Scientist: The target is a DUF952 domain protein from Agaricomycetes.

Target sequence: MTDSNIPIPRFVYKIVPSQPPSPLPYSLPLSALDAQDGFIHLSDASQVAKTADLFFADCEKVWLLQLDTEVVKIEGGYFVWAENLPGCVHLYGKEKDTWDGARLGEATIRDIKECTRRLGTENWVDNMRKQAEQGWLVDQCRSKASASVSRQ

Starting minibinder: MSREERIAMLEAERARLRGQIAPHQMEFKELAAEVTKVLDQIEENEEHIHDPAELARLEARRDELKAELDKVNAVIRELDRQLHKVMKELAAL

Here is the predicted structure of the unmutated complex.
């Protein structure tokens, strides 16, 4: 929340390649990449589809986990914009090497969206543009000219 | 103590810790849902309603809920740390 220039948006997104458990547990395990790097890799609405194309190009399904950053911060996590990577957000825990204070789970995930595509017909950027137009992906710059397009 | 006895001891401790954690996780979830509603109302007030007295009441309620969540979360963190240790020991056996 204390970003000197651009605040962290209310909602940020995690991409997972397997259907999350239902009901969600209190805490999901970290991905191998997140555990190795020591922070959780997240995207804002503008970046999530590009990240999906970079790292999940071979998947016909992914799930987007919509995180409420205000709840995560109460739990003890803090967010940093990744330097020189627009729309990329890193989530750190506060309380030592483990992720006790920065959890993805039932309390912090507001909603989950399954995104399905057929390989060879569309990439994730095109697929997830529909989600943004439908309002599920909440853009930090929601009041831009894109709002004027939705006028009657 | 035998391996079998150590496994049984660790499994009992895992079950005990899970029983201690669960009610605190439920309480955190319920409080988090309340804070989410307050945050949605703050956004509605800032976007459409613009009532300063209502905003002040909502912000006070948010701060109260955050303080309660901090207390519950501290308990969960300590118990979860203990549970993680037990599960790591079980995985090594």

Colleague: All structures and binding effects here are computed, not measured.

Scientist: What does K29F+E43R+R81F do to the binder?

Colleague: On helix 1, K29 and E43 form salt bridges with target E106 and R10, respectively; R81, on helix 2, has no steady partner. Predicted affinity is far lower, with no reliable binding pose. Losing both bridges and facing R10 with another arginine could explain it.

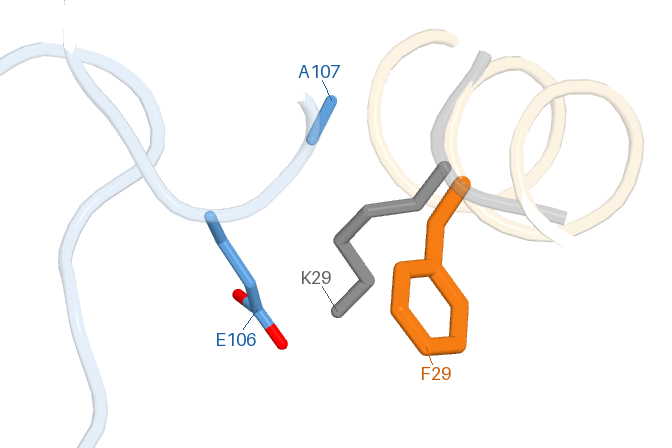
K29F is overlaid on the earlier pose near target E106 and A107, with the old side chain gray, the new orange and target residues blue. These views use one predicted model apiece and draw its polar contacts as dashes; the description keeps to bonds found in a majority of the models.

Scientist: And A32S+R77T?

Colleague: A32, on helix 1, grazes target V71 and A107. R77, on helix 2, hydrogen-bonds to the target's E75 backbone and pairs with E95. By the model, this design is much less likely to bind and has no clear placement. Threonine probably lacks the necessary reach.

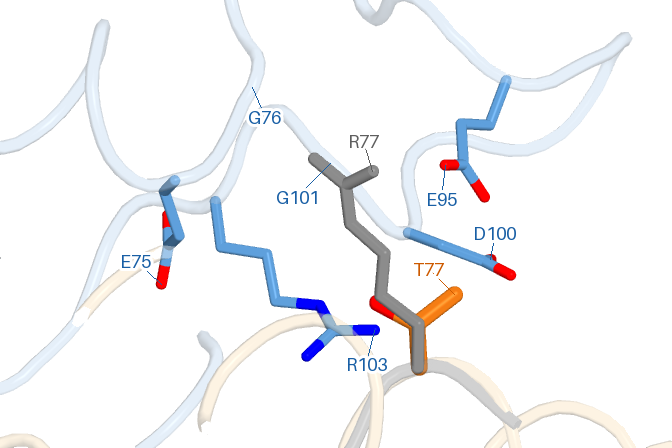
R77T is overlaid near target E75 and E95.

Scientist: What about T36V+D40M+D70L?

Colleague: On helix 1, T36 brushes target R10, D68, V71 and R110, while D40 bridges both arginines. D70, on helix 2, skims target I74. Predicted affinity falls steeply, leaving the pose uncertain. Neutral methionine cannot keep those salt bridges, making it a suspect.

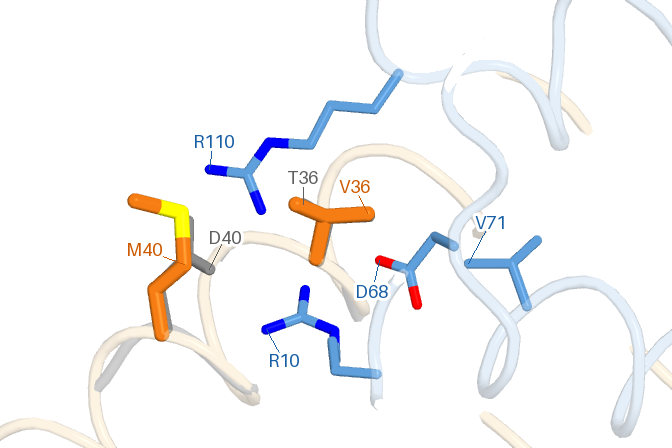
T36V+D40M is overlaid near target R10, D68, V71 and R110.

Scientist: How does F28H+K66E+R77Y fare?

Colleague: F28, on helix 1, rests against target E75 and A107, and K66, on helix 2, against target I74. R77 holds target E75 and E95. Binding becomes far less likely in the model, and no dependable pose emerges. Removing two positive charges and adding a negative one may suit this acidic surface poorly.

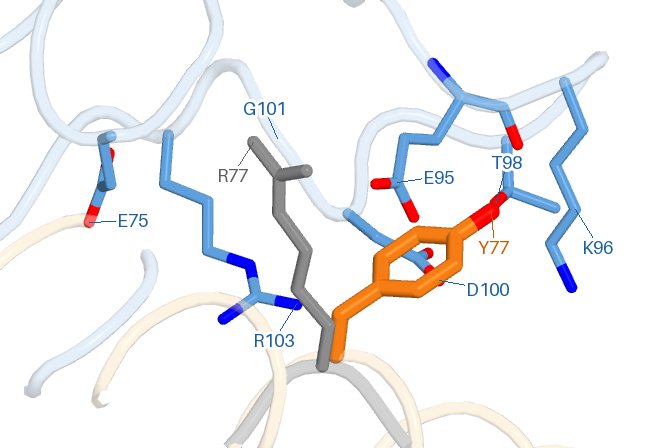
R77Y is overlaid near target E75, E95 and D100.

Scientist: What happens with K29G+E43T?

Colleague: These again replace the charged partners of target E106 and R10. Predicted affinity is much lower, with the contacts unresolved. Neither replacement forms salt bridges, and glycine may also loosen the helix.

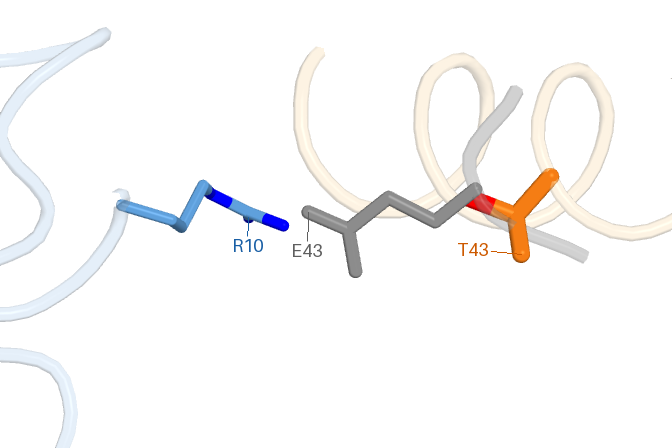
E43T is overlaid near target R10.

Scientist: And D40H alone?

Colleague: D40 pairs with target R10 and R110. This single substitution makes binding far less likely, by the model, which cannot place the binder reliably. Histidine presumably cannot replace a negative charge between two arginines.

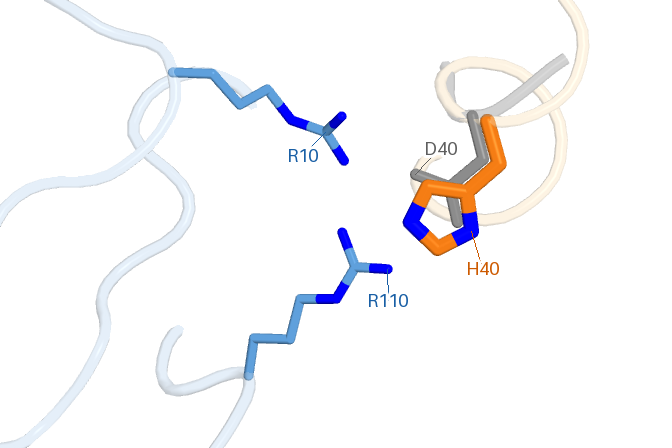
D40H is overlaid near target R10 and R110.

Scientist: What about K29L+K66E+R77L?

Colleague: K29 bridges to target E106, K66 lies against target I74, and R77 engages target E75 and E95. Predicted affinity drops sharply, without a settled pose. Leucine offers packing but no charge, so lost attraction to the target's glutamates is a plausible cause.

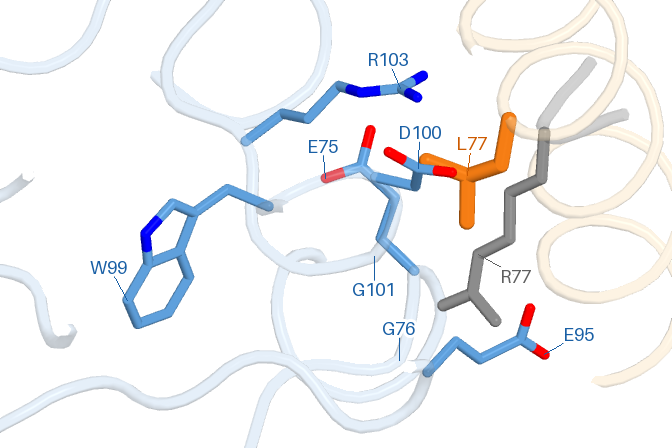
R77L is overlaid near target E75, E95 and W99.

Scientist: How about F28W+A32F+R81H?

Colleague: F28 contacts target E75 and A107, A32 lightly meets target V71 and A107, and R81 lacks a consistent contact. The model finds this design much less likely to bind and offers no trustworthy arrangement. Enlarging positions 28 and 32, one helical turn apart, may crowd the interface.

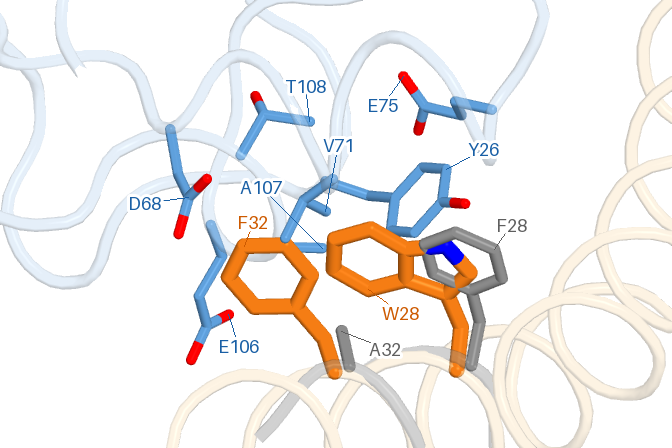
F28W+A32F is overlaid near target V71, E75 and A107.

Scientist: What does Q25F+F28I+R77T do?

Colleague: Q25, on helix 1, leans on target Y26. F28 and R77 both engage target E75, along with A107 and E95, respectively. Predicted affinity is far lower and the pose unclear, so the starting design remains the running best. Every design replacing R77 has suffered, which suggests it matters, but other substitutions always accompany it.

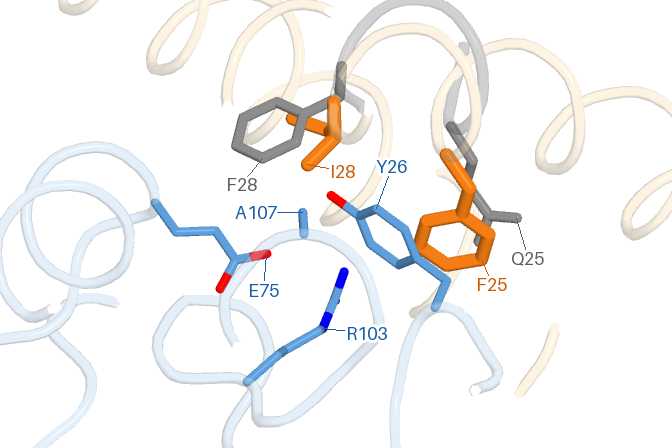
Q25F+F28I is overlaid near target Y26, E75 and A107.

Scientist: And A22E+T36V+D80E?

Colleague: A22, on helix 1, has no steady contact, and T36 brushes target R10, D68, V71 and R110. D80, on helix 2, bridges to target R103 but sits near the like-charged target D100. Predicted affinity is far higher, making this the running best.

The pose shifts, and E80 keeps the bridge while no longer lying close to D100. E22 still lacks a steady partner, and V36 makes the same light contacts. Glutamate's extra length may relieve repulsion, although this design alone cannot assign credit.

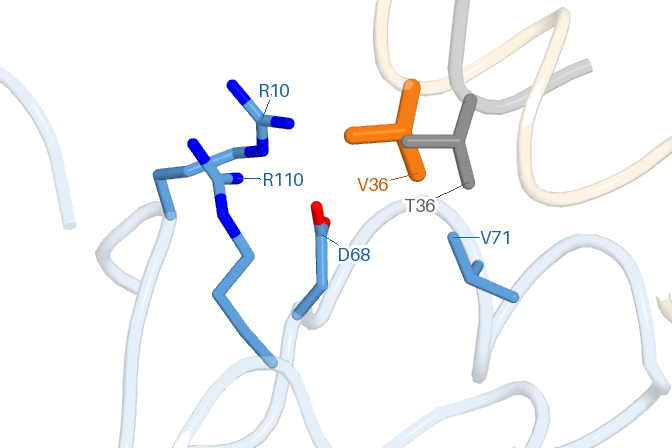
T36V is shown with target R10, D68, V71 and R110.

Scientist: What does L69Y do on that background?

Colleague: L69, on helix 2, sits against target I74. Binding is much less likely than for the running best, by the model, and no convincing pose remains. Tyrosine may be too bulky or polar for this hydrophobic contact.

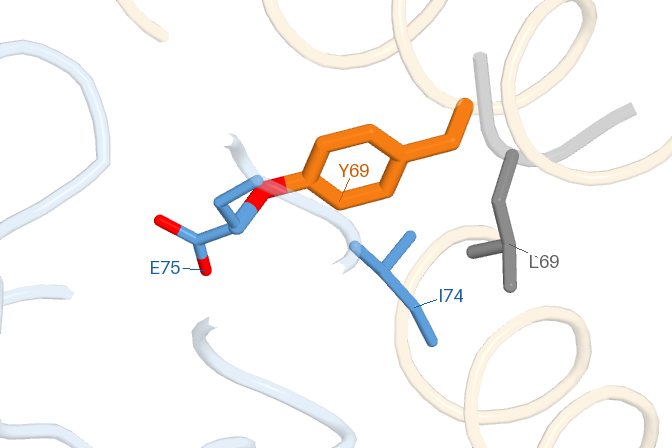
L69Y is shown with target I74 and E75.

Scientist: How does N73F+R77Q fare?

Colleague: Both helix 2 residues hydrogen-bond to the target's E75 backbone, with R77 now near the positive target R103. Predicted affinity is far lower, and the placement is uncertain. Any relief of repulsion seems outweighed, perhaps by lost hydrogen bonding or phenylalanine's bulk.

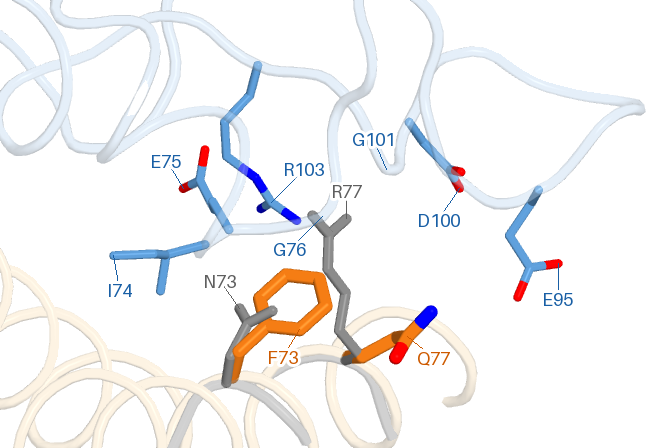
N73F+R77Q is overlaid near target I74, E75 and R103.

Scientist: What about E80D?

Colleague: E80 pairs with target R103. Restoring aspartate makes the design far less likely to bind in the model, with no reliable pose. This isolates position 80: with E22 and V36 present, the same charge on a shorter side chain is not enough. Glutamate probably reaches R103 while staying clear of target D100.

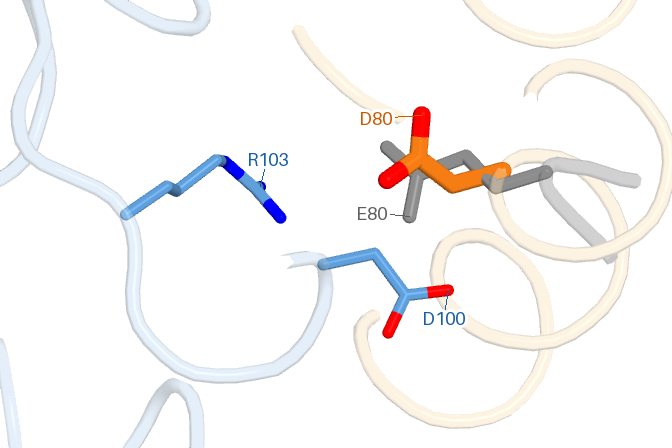
E80D is shown with target D100 and R103.

Scientist: And V36I+I76P?

Colleague: V36 grazes target R10, D68, V71 and R110, and I76 skims target Y26. Predicted affinity falls a long way, and the new contacts cannot be resolved. Proline probably disrupts helix 2, though the larger isoleucine could contribute.

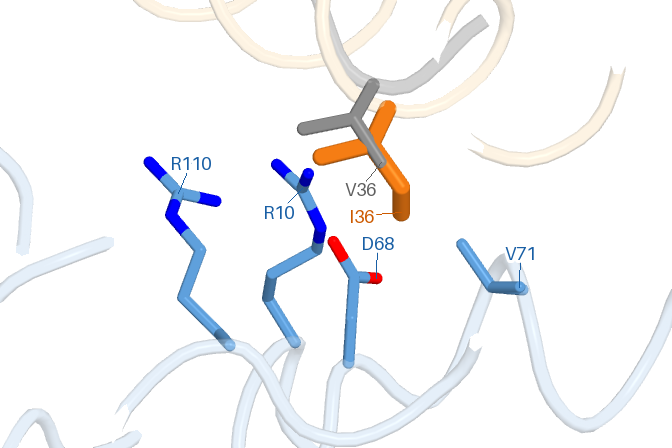
V36I is overlaid near target R10, D68, V71 and R110.

Scientist: What happens with V35F?

Colleague: V35, on helix 1, only just reaches target I74. This design is more likely to bind, by the model, and becomes the running best. F35 presses against target E70 and I74. Elsewhere, binder F28 gains packing with target V71 and binder E80 with target W99, while binder N73 loses its hydrogen bond to the target's E75 backbone. The ring appears to fill space that valine leaves empty.

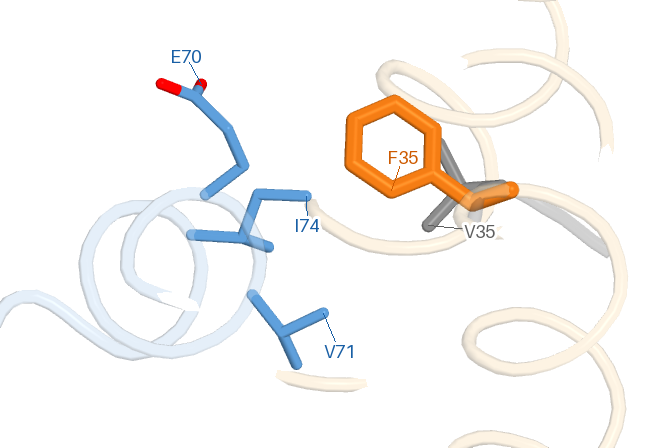
V35F is shown with target E70, V71 and I74.

Scientist: How about D70E+R81A?

Colleague: Binder D70 lightly touches target I74, and R81 has no stable partner. Predicted affinity is higher, so both substitutions join the running best. Binder E70 still just grazes I74, whereas A81 now nestles against target W99. A small side chain may fit better beside that ring, but neither substitution is tested alone.

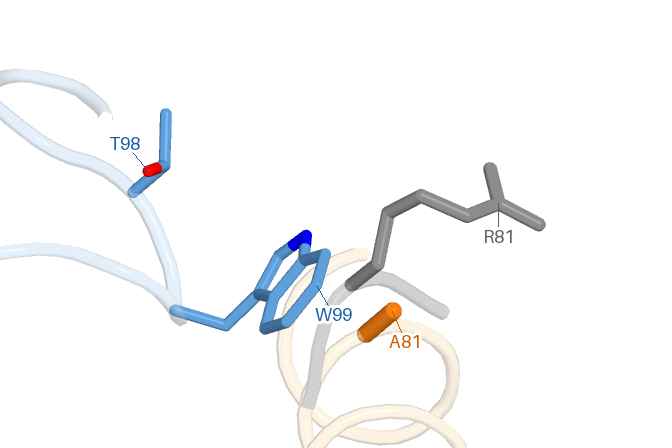
R81A is shown with target T98 and W99.

Scientist: Which design is best overall?

Colleague: The one carrying A22E+V35F+T36V+D70E+D80E+R81A, with a confidently modelled interface and far higher predicted affinity than the start.

Its sequence: MSREERIAMLEAERARLRGQIEPHQMEFKELAAEFVKVLDQIEENEEHIHDPAELARLEARRDELKAELEKVNAVIRELEAQLHKVMKELAAL

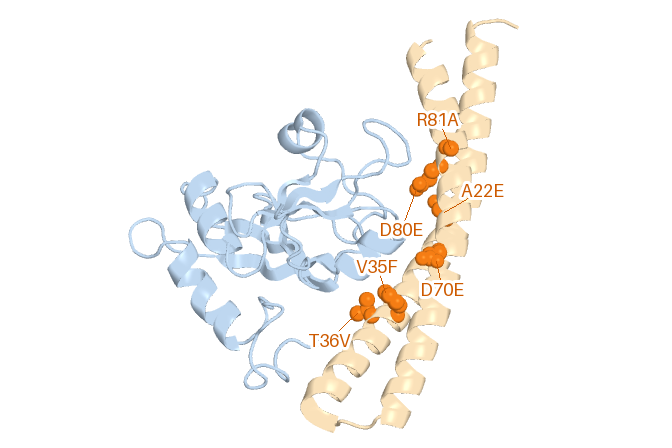
The final complex shows the target in pale blue and the binder in pale orange, with side chains changed from the start as orange spheres.

Scientist: What does this target want from a binder?

Colleague: The predictions favor hydrophobic packing flanked by matched charges. Aromatic F28 and F35 on the binder cover target V71 and I74, with binder L69 and K66 also against I74. Binder Q25 meets target Y26, and binder L39 meets target R10 and E70. The binder's acidic D40 pairs with target R10 and R110, its E43 with R10, and its basic K29 with target E106.

On helix 2, the model prefers glutamate to aspartate at 80, facing target R103. Binder R77, E80, the small A81 and H84 gather around target W99. R77 also bridges to target D100 and hydrogen-bonds to the target backbone at E75 and W99.

Single substitutions argue against histidine at binder position 40, tyrosine at 69 and aspartate at 80. Combined substitutions suggest, less firmly, avoiding the loss of K29, E43 or R77, extra bulk at both 28 and 32, and proline within a helix.